# Editing an antibody Fv against Arabidopsis DJ1C

An arginine, with its long arm and positively charged tip, sits in a loop of Protein DJ-1 homolog C (DJ1C) from Arabidopsis thaliana. Beside it lie more basic residues and a helical pair of aromatic side chains. This is the surface against which we follow a series of antibody Fv variants.

Target sequence: KKVLVPIGYGTEEIEAVVLVDVLRRAGADVTVASVEQKLEVEGSSGTRLLADVLISKCADQVYDLVALPGGMPGAVRLRDCEILEKIMKRQAEDKRLYGAISMAPAITLLPWGLLTRKRTTGHPAFFGKLPTFWAVKTNIQISGELTTSRGPGTSFQFALSLAEQLF

Starting Fv: VH: EVQLVQSGAEVKKPGASVKVSCKASGYTFTDYYIHWVRQAPGQGLEWIGGINPDSGYTTYRRKFQGRVTMTADTSTSTVYMELSSLRSEDTAVYYCARDYYEGFDYWGQGTLVTVSS VL: DVQVTQSPSSLSASVGDRVTITCRSSQSLVYSEGNTYLSWYLHKPGKAPQLLIYEVSNRFSGVPDRFSGSGSGTDFTLTISSLQPEDFATYYCMQSTYFPYTFGQGTKVEIK

All structures here are computer models, and every effect on binding is a prediction drawn from them, not a measurement. Binder residues carry the label VH or VL, and residues without one belong to the target. Numbering runs sequentially along each chain and follows no antibody scheme. Each variant is built on the current lead, initially the starting Fv, and compared with it.

## Variant 1: VL p.Glu33Thr

Once VL p.Glu33Thr is in the sequence, predicted affinity is as poor as before. The edit replaces an acid in CDR-L1 with a small neutral side chain. Neither version settles into a reliable placement on the target, so there are no contacts to compare, and the starting Fv remains the current lead.

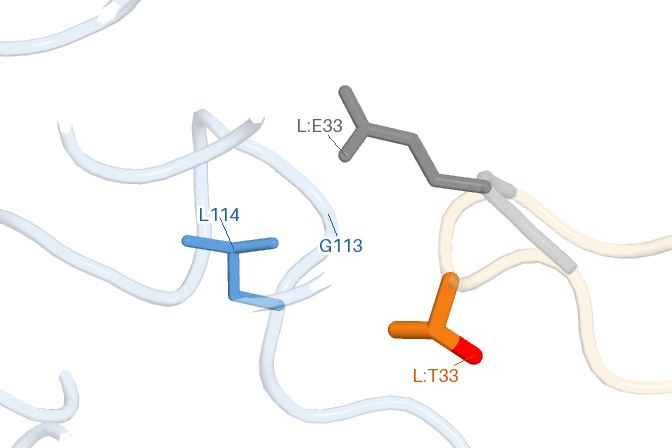
VL p.Glu33Thr near target Gly113 and Leu114, with the old binder laid onto the new pose, the old side chain gray, the new one orange and target residues blue. Here and below, any dashes link polar atoms that lie close in one sampled model; only those that persist from model to model count as bonds in the text.

## Variant 2: VL p.Glu33Thr/p.Ser96Tyr

In the models, the VL p.Glu33Thr/p.Ser96Tyr variant seems to bind about as poorly as the current lead. Adding an aromatic ring in CDR-L3 alongside the threonine still yields no dependable interface. Neither edit is kept.

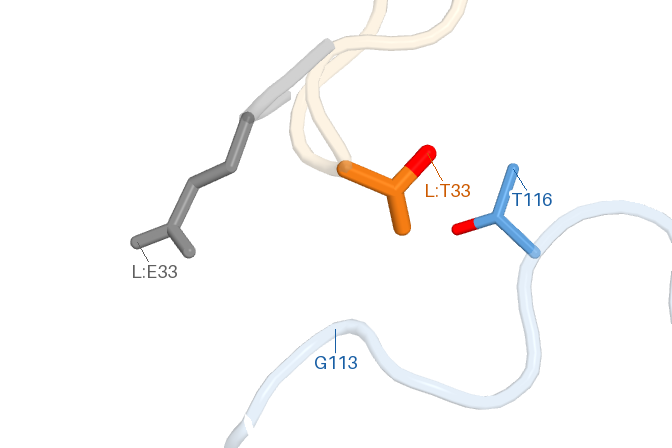
VL p.Glu33Thr near target Gly113 and Thr116, with the old binder overlaid on the new pose.

## Variant 3: VH p.Thr59Val and VL p.Tyr31Asp

The variant with VH p.Thr59Val and VL p.Tyr31Asp brings no predicted gain and no loss. CDR-H2 trades a hydroxyl for a methyl group, and CDR-L1 trades a ring for an acid. The Fv's position stays uncertain, and the current lead is unchanged.

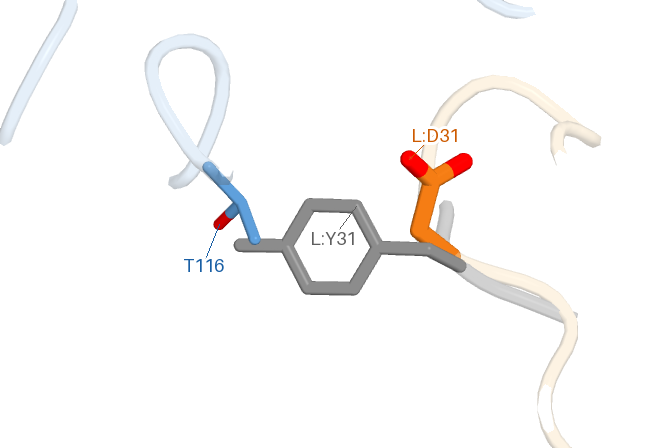
VL p.Tyr31Asp beside target Thr116, with the old binder overlaid on the new pose.

## Variant 4: VH p.Tyr101Thr

The verdict on VH p.Tyr101Thr: it seems to help predicted binding greatly. With this single CDR-H3 edit, the Fv takes up a well-defined position on the target, and the variant becomes the current lead.

VH Thr101 only grazes Arg117, so its own contact hardly explains the gain. A reasonable inference is that the bulky tyrosine keeps the surrounding loops from seating. Removing an obstacle may matter more than adding a contact.

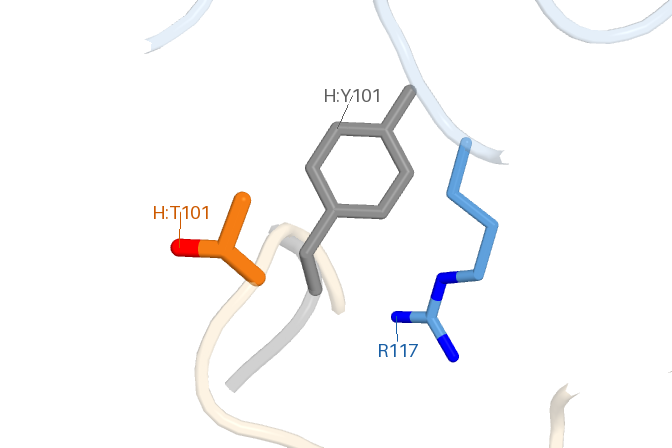
VH p.Tyr101Thr beside target Arg117, with the old binder overlaid on the new pose.

## Variant 5: VH p.Thr101Pro and VL p.Ser32Asn/p.Ser96Tyr/p.Tyr98Gln

Computationally, the binder carrying VH p.Thr101Pro and VL p.Ser32Asn/p.Ser96Tyr/p.Tyr98Gln binds better than the current lead, and all four edits carry forward.

Where VL Ser32 merely brushes Gly113, the longer VL Asn32 rests against Trp112 and Gly113 and hydrogen-bonds to the Trp112 backbone. VL Tyr96 still lies against Arg117 but gives up the serine's hydrogen bonds to it. VH Pro101, like the threonine, just reaches Arg117, and VL position 98 makes no lasting contact either way.

Elsewhere, backbone hydrogen bonds from VH Thr30 to Arg119 and from VH Tyr100 to Arg117 disappear, and VL Tyr31 leaves Gly113. The asparagine may offset these losses, but its contribution is not isolated.

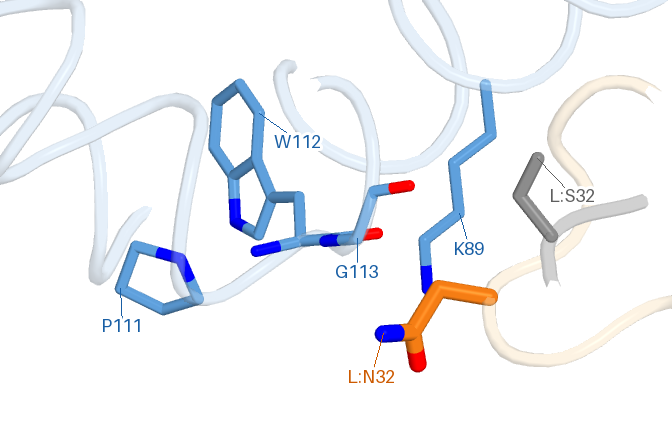
VL p.Ser32Asn among target Lys89, Pro111, Trp112 and Gly113.

## Variant 6: VH p.Thr59Ile and VL p.Tyr31Asp/p.Glu33Thr/p.Thr97Ile

Once VH p.Thr59Ile and VL p.Tyr31Asp/p.Glu33Thr/p.Thr97Ile are in the sequence, affinity is expected to be higher. This becomes the current lead.

VL Glu33 skims Lys89 and Glu93, whereas VL Thr33 nestles against Ala92 and Leu114. Its methyl group suits those nonpolar neighbours, and losing an acid near Glu93 may ease repulsion. VL Asp31 meets Thr116, where the tyrosine has no steady partner. VH Ile59 keeps the Phe133 contact with a more hydrophobic side chain, while VL Ile97 stays marginal.

VH Thr30 regains its backbone bond to Arg119, and VH Tyr33 gains hydrogen bonds to Arg119 and the Trp134 backbone, although VL Glu55 loses its salt bridge with Lys95. Both CDR-L1 edits bring nothing in the starting Fv, so any benefit from them probably requires a binder that is already seated.

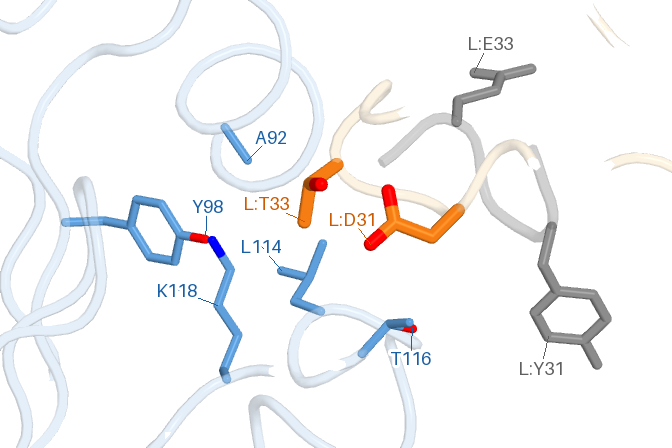
VL p.Tyr31Asp/p.Glu33Thr near target Ala92, Leu114 and Thr116, with the old binder overlaid on the new pose.

## Variant 7: VH p.His35Lys/p.Gly50Leu and VL p.Thr33Arg/p.Gly34Asn

In the models, the variant with VH p.His35Lys/p.Gly50Leu and VL p.Thr33Arg/p.Gly34Asn seems to bind far less strongly than the current lead. It has no reliable placement and is discarded.

In the current lead, VH His35 lies against Phe133, with VH Gly50 just within reach of the same residue. Lysine could bury a charge there, and leucine could crowd the ring. VL Arg33 puts a long cation where threonine fits against Ala92 and Leu114, while VL Asn34 replaces a flexible glycine near Glu93. Any of these could be responsible.

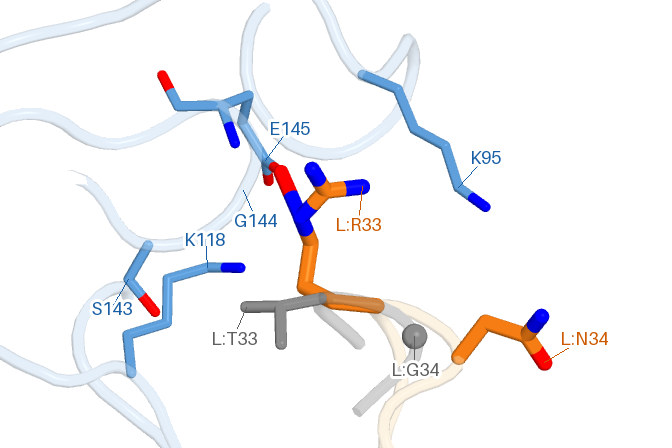
VL p.Thr33Arg/p.Gly34Asn near target Lys95, Lys118 and Glu145, with the old binder overlaid on the new pose.

## Variant 8: VH p.Asp31Trp/p.Tyr57Ile/p.Tyr100Trp and VL p.Tyr37Met/p.Tyr101Phe

The variant with VH p.Asp31Trp/p.Tyr57Ile/p.Tyr100Trp and VL p.Tyr37Met/p.Tyr101Phe is one to drop, with far worse predicted binding. Its position on the target becomes uncertain.

The edits remove the VH Asp31 carboxylate that pairs with Arg119, the VH Tyr100 hydroxyl available to Ser143, and the VL Tyr101 hydroxyl available to Arg117. They also replace the rings of VH Tyr57, against Thr132, and VL Tyr37, against Thr116 and Arg117. Stripping polar partners from a basic surface is a plausible cause, though no single edit can be blamed.

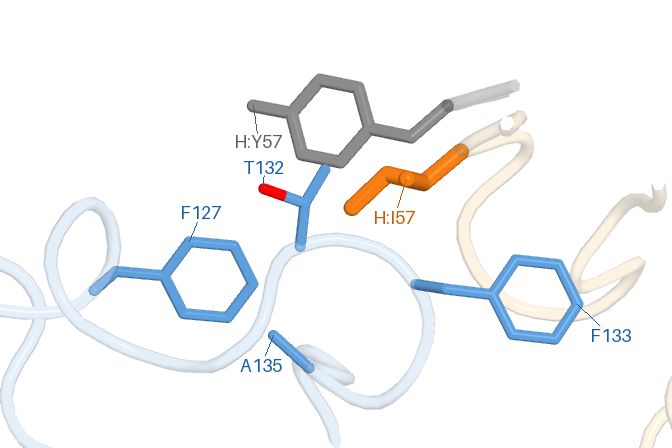
VH p.Tyr57Ile among target Phe127, Thr132, Phe133 and Ala135.

## Variant 9: VH p.Ser55Thr/p.Tyr57Asn/p.Ile59Val/p.Pro101Thr and VL p.Asn35Asp

The verdict on VH p.Ser55Thr/p.Tyr57Asn/p.Ile59Val/p.Pro101Thr with VL p.Asn35Asp: the set seems to help predicted binding slightly. It becomes the current lead.

VL Asp35 turns a hydrogen bond with Lys95 into a salt bridge. VH Asn57 keeps the Thr132 contact and adds a hydrogen bond to its backbone, so a ring appears unnecessary there. VH Val59 still meets Phe133, and VH Thr55 remains peripheral.

VH Thr101 loses the proline's backbone bond to Arg117, but VH Tyr100 picks one up. The VH Asp31 salt bridge to Arg119 and the VH Tyr100 bond to Ser143 also go, a trade that may explain the small margin.

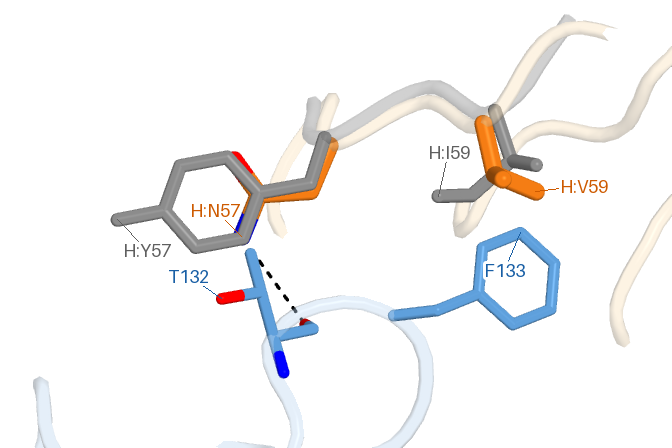
VH p.Tyr57Asn/p.Ile59Val beside target Thr132 and Phe133.

## Variant 10: VH p.Val59Ile

Computationally, the binder carrying VH p.Val59Ile binds comparably to the current lead, which stays in place. Both branched side chains lean on Phe133, and the extra carbon appears to add little. Farther away, VL Asp35 gains a salt bridge with Lys118 while VL Asn32 loses contact with Lys89.

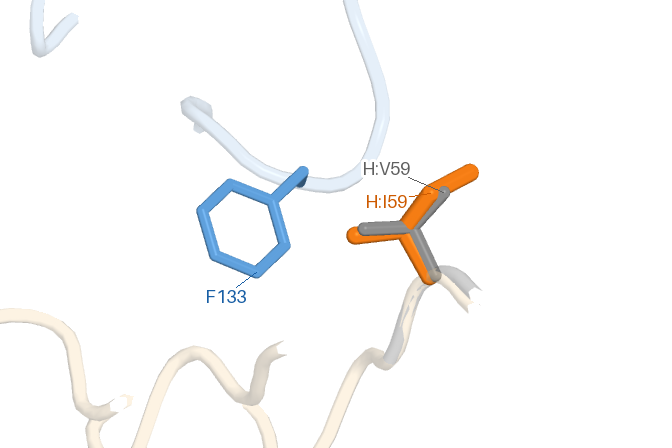
VH p.Val59Ile beside target Phe133.

## Variant 11: VH p.Thr30Asp/p.Val59Ile/p.Thr101Pro and VL p.Phe99Trp

Once VH p.Thr30Asp/p.Val59Ile/p.Thr101Pro and VL p.Phe99Trp are in the sequence, predicted affinity is slightly higher. All four edits enter the current lead.

VL Trp99 presents a larger ring system to the same partners, Phe133 and Trp134, and VH Ile59 stays against Phe133. VH Asp30 keeps the backbone bond to Arg119 and brings a complementary charge nearby, without forming a salt bridge. VH Pro101 brushes Arg117, while VH Tyr100 exchanges its backbone bond to Arg117 for a hydrogen bond to Ser143. These modest shifts do not reveal which edit helps.

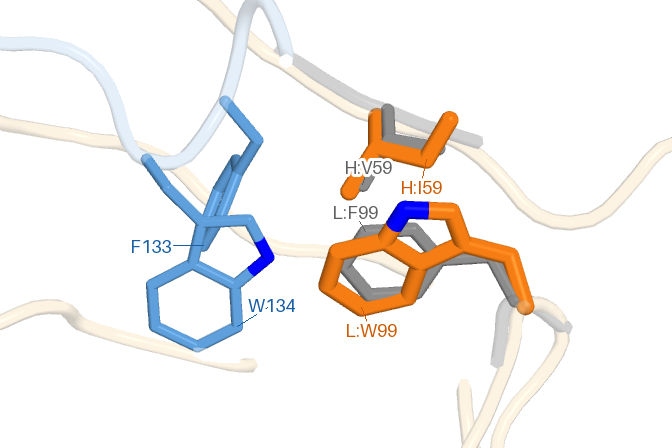
VL p.Phe99Trp and VH p.Val59Ile beside target Phe133 and Trp134.

## Variant 12: VH p.Gly50Met and VL p.Tyr96Glu/p.Trp99Tyr

The modelled variant with VH p.Gly50Met and VL p.Tyr96Glu/p.Trp99Tyr seems to bind far less strongly than the current lead. No trustworthy interface remains, and the edits are left behind.

Glutamate might look like a natural partner for Arg117, but it removes the VL Tyr96 ring that lies against that residue. VL Tyr99 offers Phe133 and Trp134 a smaller ring with a polar tip. As in variant 7, VH Gly50 gains a large side chain close to Phe133. Crowding there would fit both results, although neither tests it alone.

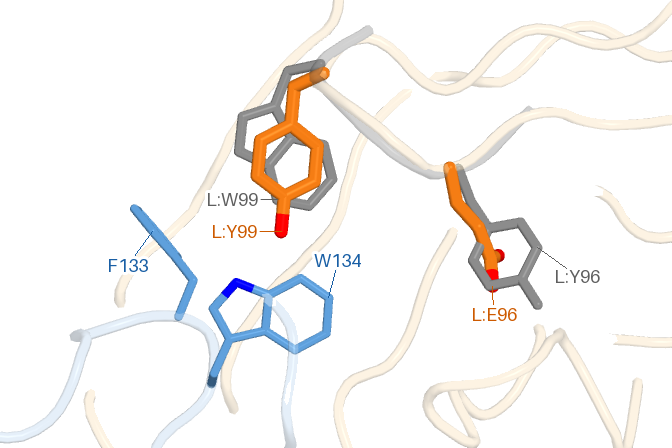
VL p.Tyr96Glu/p.Trp99Tyr with target Phe133 and Trp134, the old binder overlaid on the new pose.

## Variant 13: VH p.Ile59Val and VL p.Trp99Phe

The variant with VH p.Ile59Val and VL p.Trp99Phe shows neither gain nor loss in predicted binding, so the current lead stands. VH Val59 still meets Phe133, and VL Phe99 still meets both Phe133 and Trp134. Undoing these two edits at no clear cost suggests that the small gain in variant 11 may owe more to VH Asp30 or VH Pro101.

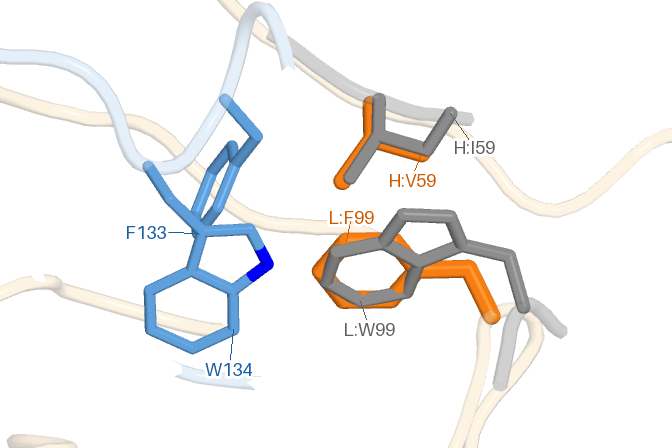
VL p.Trp99Phe and VH p.Ile59Val beside target Phe133 and Trp134.

## Variant 14: VH p.Asp30Tyr/p.Asp99Tyr

The verdict on VH p.Asp30Tyr/p.Asp99Tyr: the pair seems to hurt predicted binding severely. The Fv loses its defined position, and neither edit is kept.

VH Asp99 forms a salt bridge with Arg117 that tyrosine cannot replace. VH Asp30 reaches Arg119 through a backbone bond, as threonine does too. Losing VH Asp99 is therefore the likelier cause, although a bulky ring at VH position 30 may contribute.

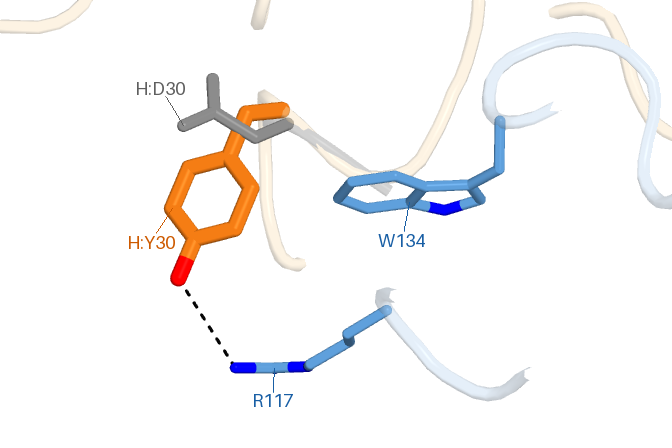
VH p.Asp30Tyr with target Arg117 and Trp134, the old binder overlaid on the new pose.

## The resulting Fv

Variant 11 is the best design overall, with a confidently modelled interface and far better predicted binding than the start. It carries VH p.Thr30Asp/p.Ser55Thr/p.Tyr57Asn/p.Thr59Ile/p.Tyr101Pro and VL p.Tyr31Asp/p.Ser32Asn/p.Glu33Thr/p.Asn35Asp/p.Ser96Tyr/p.Thr97Ile/p.Tyr98Gln/p.Phe99Trp.

Final Fv: VH: EVQLVQSGAEVKKPGASVKVSCKASGYTFDDYYIHWVRQAPGQGLEWIGGINPDTGNTIYRRKFQGRVTMTADTSTSTVYMELSSLRSEDTAVYYCARDYPEGFDYWGQGTLVTVSS VL: DVQVTQSPSSLSASVGDRVTITCRSSQSLVDNTGDTYLSWYLHKPGKAPQLLIYEVSNRFSGVPDRFSGSGSGTDFTLTISSLQPEDFATYYCMQYIQWPYTFGQGTKVEIK

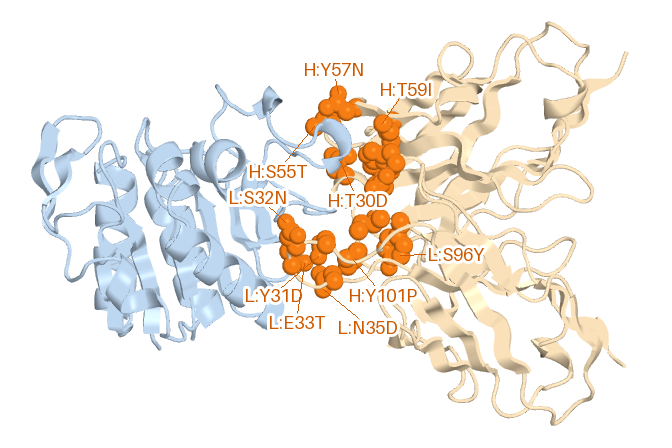
The whole final complex, with the target pale blue, the binder pale orange and side chains that differ from the start as orange spheres.

## What DJ1C wants from a binder

The predictions favor acids and tyrosines around the basic loop. Arg117 pairs with VH Asp99, hydrogen-bonds to VL Tyr101 and is flanked by VL Tyr37 and VL Tyr96. Arg119 meets VH Tyr33, VH Tyr100 and the backbone of VH Asp30. The clearest single preference is for a compact residue, threonine or proline, at VH position 101.

For Phe133 and Trp134, the models favor a cradle of VH Tyr33, VH His35, valine or isoleucine at VH position 59, and phenylalanine or tryptophan at VL position 99. Short polar residues supply hydrogen bonds to the target's backbone, notably VH Asn52, VH Asp54 and VL Asn32. In CDR-L1, VL Thr33 suits Ala92 and Leu114, and VL Asp35 complements Lys95.

The predictions argue against tyrosine at VH position 101. Less certainly, because these edits come in groups, they also discourage bulk at VH position 50, new positive charges at the interface, and removal of the acid and tyrosines that surround Arg117.